Target, a bacterial short chain dehydrogenase-like proteobacteria domain-containing protein: MAQAVLRVDSLPASAVEAANTFHTEYLPQAVDLLEGDADNLVIVMPAAFYDHADWRRALARDLARAHTPIRVNVIGSDDPDAVTAALAYCDKARGVTGHYLPLNSLGAGDPLASSG

Starting nanobody: DVQLVESGGGLVQAGGSLRLSCAASGFTISDYFMYWGRQAPGKGREWVSGIIDDDDDTAYASSVKGRFTISRDNAKNTLYLQMNNLKPEDTALYYCARLELDDEGYINFYWGQGTQVTVSS

Predicted starting complex, target first:
């Protein structure tokens, strides 16, 4: 059982252009990984404003549906430590697939201790 | 209210052992991905070890694999980290955390205040 990770270095700020860039420059790599021996793929993208959520969610959902039973998820974050924890989660969470998962460092209702 | 309270830290000689505890309240730890992280002075947070269901669903950072063991006691709603063969580079504030996937698809992180581990040579 192996997790594949595709890291996206940068994307245009415009959601339409970012989606176009991903599908042109990164999607072939994602498909190559999905045709290998992985049991799940995580695509790690930079953090983005809410207007990217629709295309990122559609991407995760469409890839997961097309490549069942391989699980496919998209993570959005600029925080490498949070990404590491989220990758471990996605690897272990057998029921999590087809999601766009923006990482929120501050949980609702958390009596937050600033840690960094 | 979600609370995570760590204990068991302290000063220990290199090669020694410590067992950290994280008492959880306001939720059931077996329902979530629970993990230990640590933060050394002047560094970012480092993920150390995580557990979802039982001992078969554990994961470790390469720097601690073979030396640290994560476990939990569901009856006490408590997460543990057994740390053996400690090294000075393990010196850090150790915190437990809960990772939640909410209904809107966000991954939310909840942390405790941490317990200090200092490993002297």

The site combines a target helix carrying A85, A88, Y89 and K92 with a strand spanning H99 to N104 and the loop beyond. The nanobody's CDR3 pairs backbone to backbone with the strand, while CDR1, CDR2 and framework residues meet the helix. Numbering is sequential along each chain and follows no antibody scheme.

All structures and outcomes here come from computation, with nothing measured. Each design is compared with the parent sequence, the best so far, and every mutation is in the binder.

## Design 1: F109→G

Binder F109 rests against target A82, A85 and L103, with backbone hydrogen bonds to N104 and G107. What does F109→G do?

Prediction: The modelled interaction gets much weaker, and no reliable pose emerges. Glycine probably leaves the nonpolar patch between helix and strand uncovered and loosens CDR3.

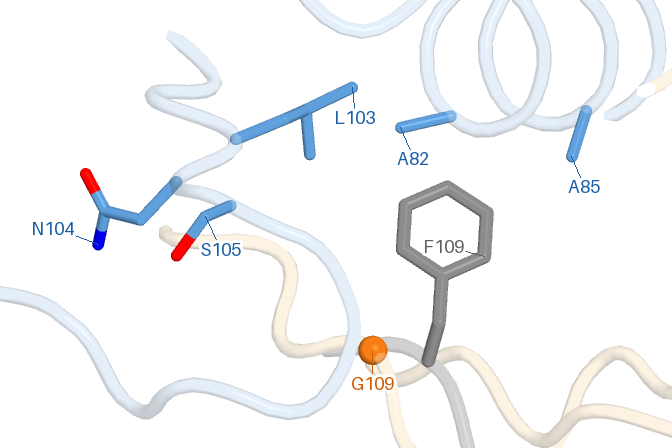
F109→G beside target A82, A85 and L103, with the old side chain gray, the new residue orange and the target blue. Each close-up shows one of several predicted models, with close polar atoms joined by dashes; only those that persist from model to model count as bonds in the text.

## Design 2: D56→Y and T58→Q

In CDR2, D56 has no stable target contact, while T58 makes a backbone hydrogen bond with target K92. How do D56→Y and T58→Q fare together?

Prediction: The pair is predicted to diminish binding. The binder's placement becomes uncertain, and neither mutation can be singled out as the cause.

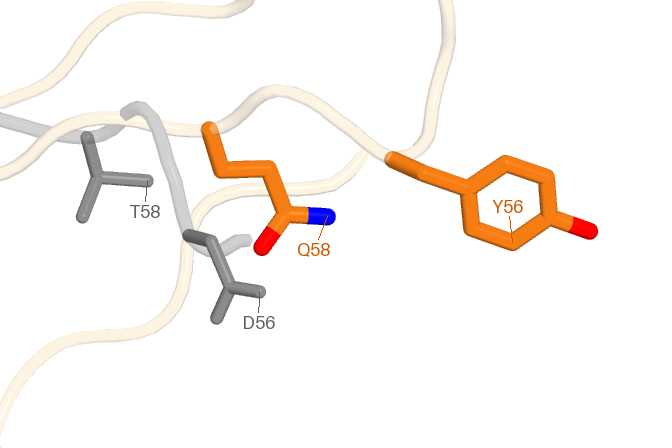
D56→Y and T58→Q, with no target residue near enough to draw.

## Design 3: L101→F

Binder L101, in CDR3, lies against V96 and the target's own L101. What follows from L101→F?

Prediction: This is computed to be strongly unfavorable, leaving no dependable pose. Both side chains are hydrophobic, so the likely problem is the size and rigidity of the ring.

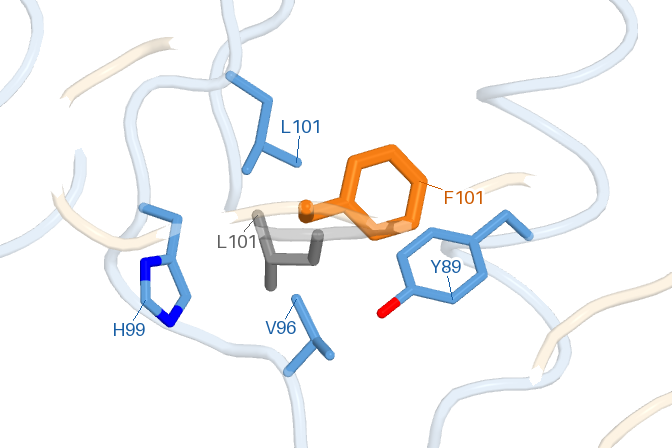
L101→F laid onto the parent's pose, near target Y89, V96, H99 and L101.

## Design 4: F109→H

The ring of binder F109 covers target A82, A85 and L103. What happens with a different ring, F109→H?

Prediction: Binding is predicted to diminish sharply, and the complex cannot be modelled with confidence. Histidine is polar, which probably suits these alanine and leucine side chains poorly.

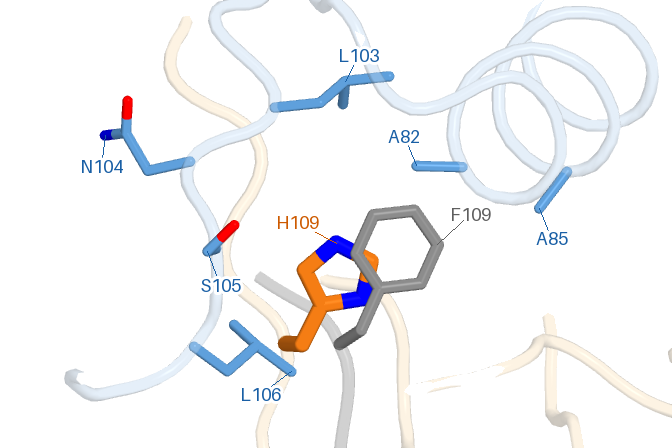
F109→H with target A82, A85, L103 and N104.

## Design 5: T58→F and L99→D

Binder T58 has its backbone hydrogen bond with target K92, and L99 in CDR3 leans on target Y89. What comes of T58→F with L99→D?

Prediction: The modelled interaction gets far weaker, with no trustworthy placement. Burying a charge against target Y89 is a plausible cost, though the effects of the two mutations cannot be separated.

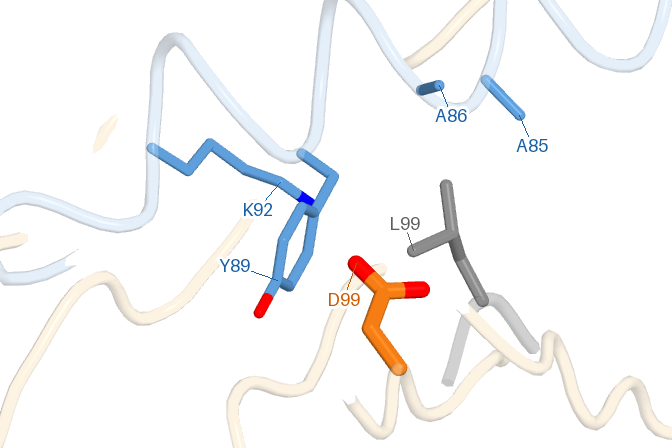
L99→D with target A85, A86, Y89 and K92.

## Design 6: D57→S

Binder D57, in CDR2, sits against target K92. Does D57→S matter?

Prediction: Computed binding is essentially unchanged, so the parent sequence stays. Serine only grazes K92, which suggests that an acid beside this lysine contributes little.

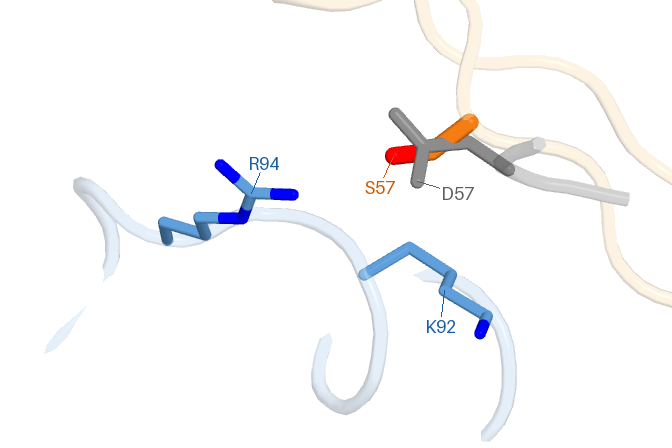
D57→S with target K92 and R94.

## Design 7: G105→N

Binder G105, in CDR3, brushes target Y100, L101 and P102. What does adding a side chain through G105→N do?

Prediction: The mutation is predicted to boost binding and joins the parent sequence. Asparagine keeps those light contacts and also reaches target H99, while binder L101 loses its packing with target L101. A polar amide may suit this edge of the strand, but such faint contacts do not fully explain the gain.

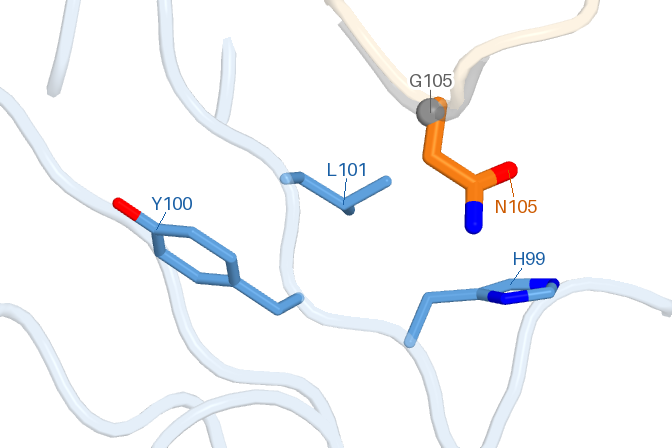
G105→N with target H99, Y100 and L101.

## Design 8: Y35→I and Y110→F

Binder Y35, in CDR1, contacts target A85, while Y110 in CDR3 has no consistent partner in this parent sequence. How do Y35→I and Y110→F perform?

Prediction: Together they are computed to be highly unfavorable. Binder F110 meets target L106 and G107, but I35 hardly reaches target A85, and binder I52 loses target A93. Reduced coverage of the helix may outweigh the new loop contacts, although neither mutation is tested alone.

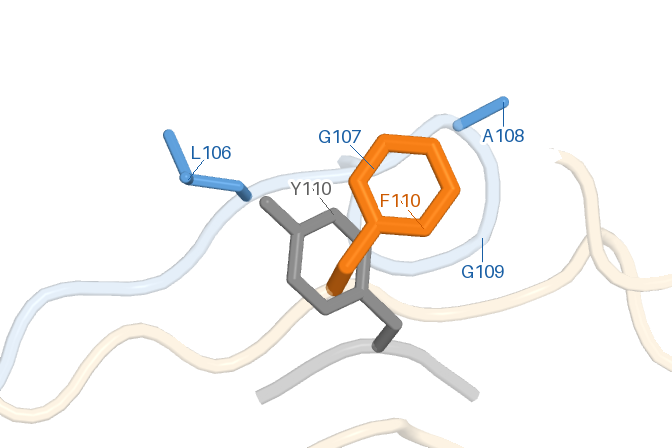
Y110→F with target L106, G107, A108 and G109.

## Design 9: F109→I

Binder F109 still lies over target A82, A85 and L103. What is the effect of F109→I?

Prediction: The modelled interaction holds about level, and the parent sequence keeps phenylalanine. Isoleucine contacts target A82 and forms backbone hydrogen bonds with N104 and L106, while binder I52 loses target A93. Taken with glycine and histidine, this suggests that the position needs hydrophobic bulk, with or without a ring.

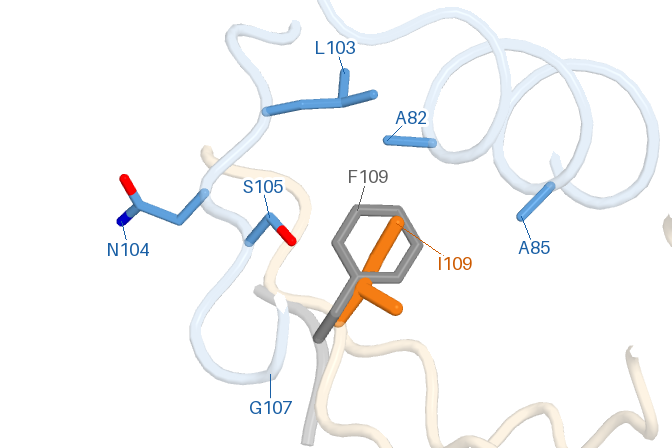
F109→I with target A82, A85, L103 and N104.

## Design 10: I52→V and D57→Y

In CDR2, I52 nestles against target K92 and A93, and D57 now only skims target K92 and R94. What do I52→V and D57→Y bring?

Prediction: They are predicted to diminish binding greatly. Valine keeps target K92 but loses A93, and tyrosine settles against target R94. The A93 contact also disappears in design 9 at no evident cost, so the contacts leave this drop unexplained.

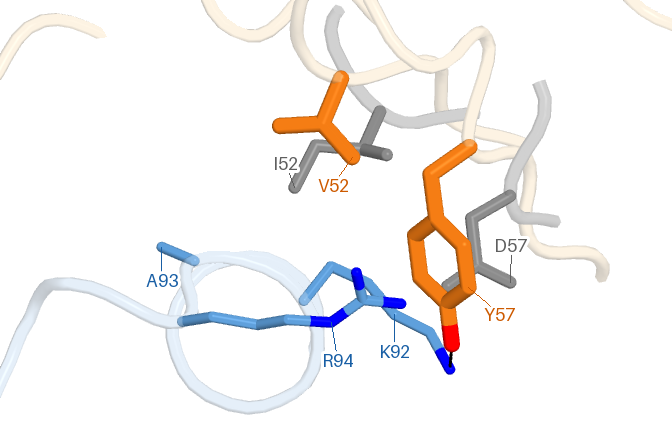
I52→V and D57→Y with target K92, A93 and R94.

## Design 11: D53→L

Binder D53, in CDR2, makes no lasting contact with the target. How does D53→L fare?

Prediction: The modelled interaction gets weaker. Leucine finds no regular partner either, so any explanation is indirect, perhaps a shift in the loop's shape.

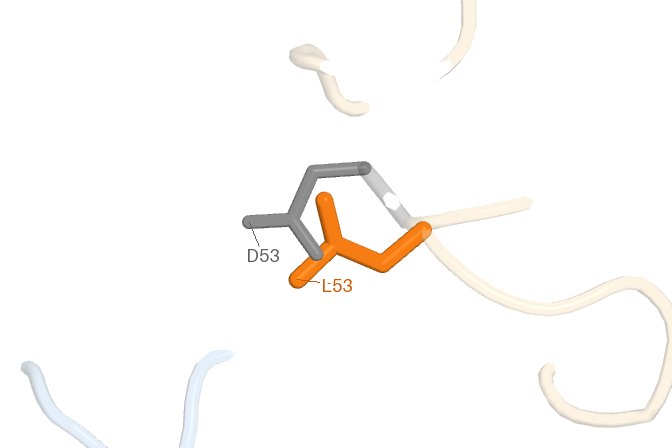
D53→L, with no target residue close enough to show.

## Design 12: E104→D

Binder E104, in CDR3, has no persistent partner on the target. What does shortening it through E104→D do?

Prediction: Expected binding stays about the same, and the mutation is not kept. Aspartate preserves the charge and likewise stays unengaged, which probably explains the neutral result.

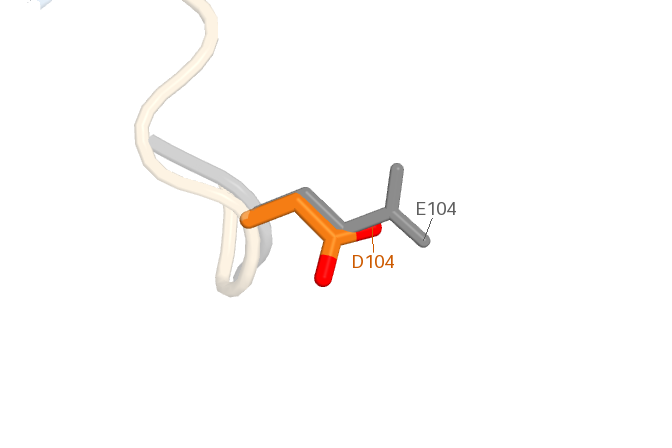
E104→D, with no target residue within drawing range.

## Design 13: L99→I

Binder L99 presses against target Y89. What happens with its isomer, L99→I?

Prediction: The swap is computed to be very unfavorable. Isoleucine still meets Y89, so the contacts offer no explanation. Branching nearer the backbone may disturb the fit at the base of CDR3.

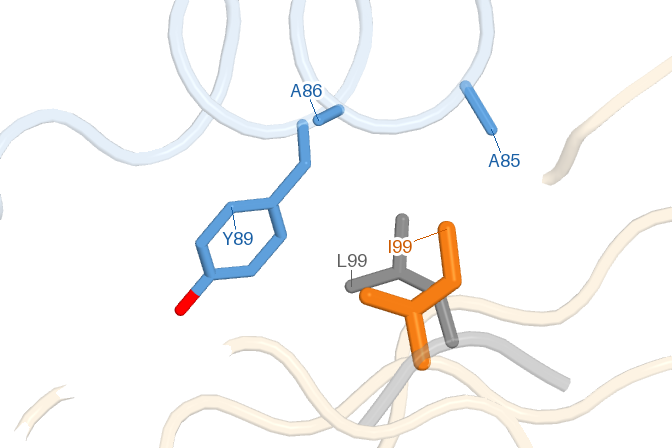
L99→I with target A85, A86 and Y89.

## Design 14: I107→F

Binder I107, in CDR3, sits among target Y89, L101 and L103, and its backbone pairs with P102 and N104. What results from I107→F?

Prediction: The modelled interaction becomes much weaker, and no convincing pose is found. The ring may be too large to fit between helix and strand while the backbones stay paired.

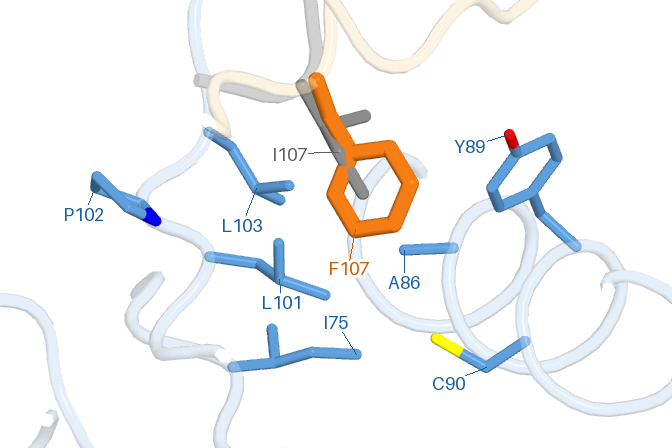
I107→F with target A86, Y89, L101 and L103.

## Design 15: I52→Q and D53→L

Binder I52 contacts target K92 and A93, while its neighbor D53 has no stable partner. How does I52→Q combine with D53→L?

Prediction: The pair is predicted to boost binding, and both mutations enter the parent sequence. Glutamine stays against target K92 and hydrogen bonds to the backbone of A88 and Y89, while leucine lightly touches Y89. Binder L101 gains packing with target V96, although binder I107 loses target Y89 and binder F109 loses its backbone bond to target N104.

Because D53→L alone is unfavorable, the gain probably comes from the glutamine amide reaching the helix backbone. Whether leucine helps in its presence is untested.

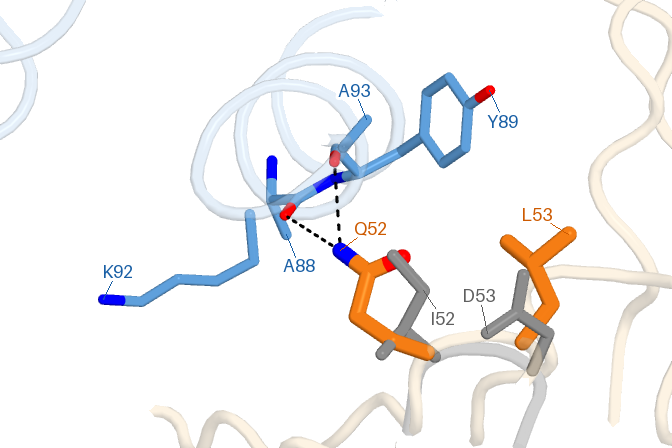
I52→Q and D53→L with target A88, Y89, K92 and A93.

## Design 16: Q52→D and I107→L

Binder Q52 bonds to the backbone of target A88 and Y89, and binder I107 rests on target L101 and L103. What do Q52→D and I107→L do?

Prediction: This combination is computed to be strongly unfavorable. Aspartate keeps target K92 but loses the hydrogen bonds. Leucine retains the strand pairing and contacts target A86, Y89 and L103, while other contacts are gained and lost around the interface. Unlike glutamine, aspartate cannot donate a hydrogen bond to backbone carbonyls, a likely cost, but I107→L may contribute too.

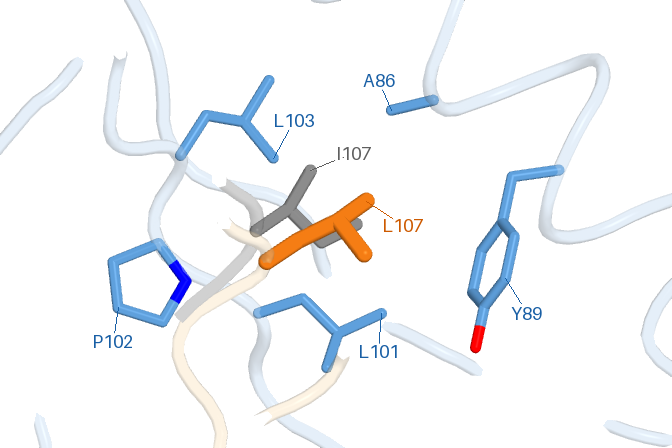
I107→L with target A86, Y89, L101 and L103.

## The resulting nanobody

The best overall is design 15, carrying I52→Q, D53→L and G105→N: DVQLVESGGGLVQAGGSLRLSCAASGFTISDYFMYWGRQAPGKGREWVSGIQLDDDDTAYASSVKGRFTISRDNAKNTLYLQMNNLKPEDTALYYCARLELDDENYINFYWGQGTQVTVSS

Its predicted binding is far stronger than that of the starting nanobody, and its interface is modelled with moderate confidence. In this complex, binder N105 hydrogen bonds to target H99 and lies against target L101.

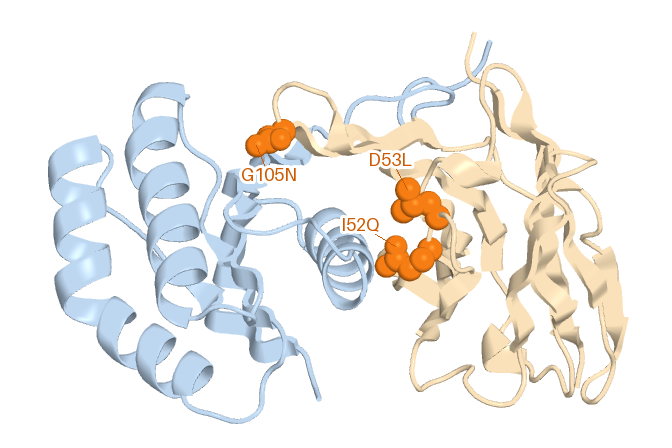
The final complex, with the target pale blue, the binder pale orange and the mutated side chains as orange spheres.

## What this target wants

The predictions favor a CDR3 that pairs with the target's strand and places closely fitting hydrophobic side chains between strand and helix. In the binder, that means leucine at 99 and 101, isoleucine at 107, and phenylalanine or isoleucine at 109. Binder F33, Y35 and W47 cover the helix, though none is tested alone. Around this core, the favored side chains are amides: glutamine at 52 for the target's helix backbone and asparagine at 105 for target H99. Binder positions 57 and 104 tolerate serine and aspartate, respectively.

The predictions argue against phenylalanine at binder 101 or 107, isoleucine at 99, glycine or histidine at 109, and leucine at 53 without glutamine at 52. Aspartate at 52 or 99 also looks risky, though each appears only alongside another mutation.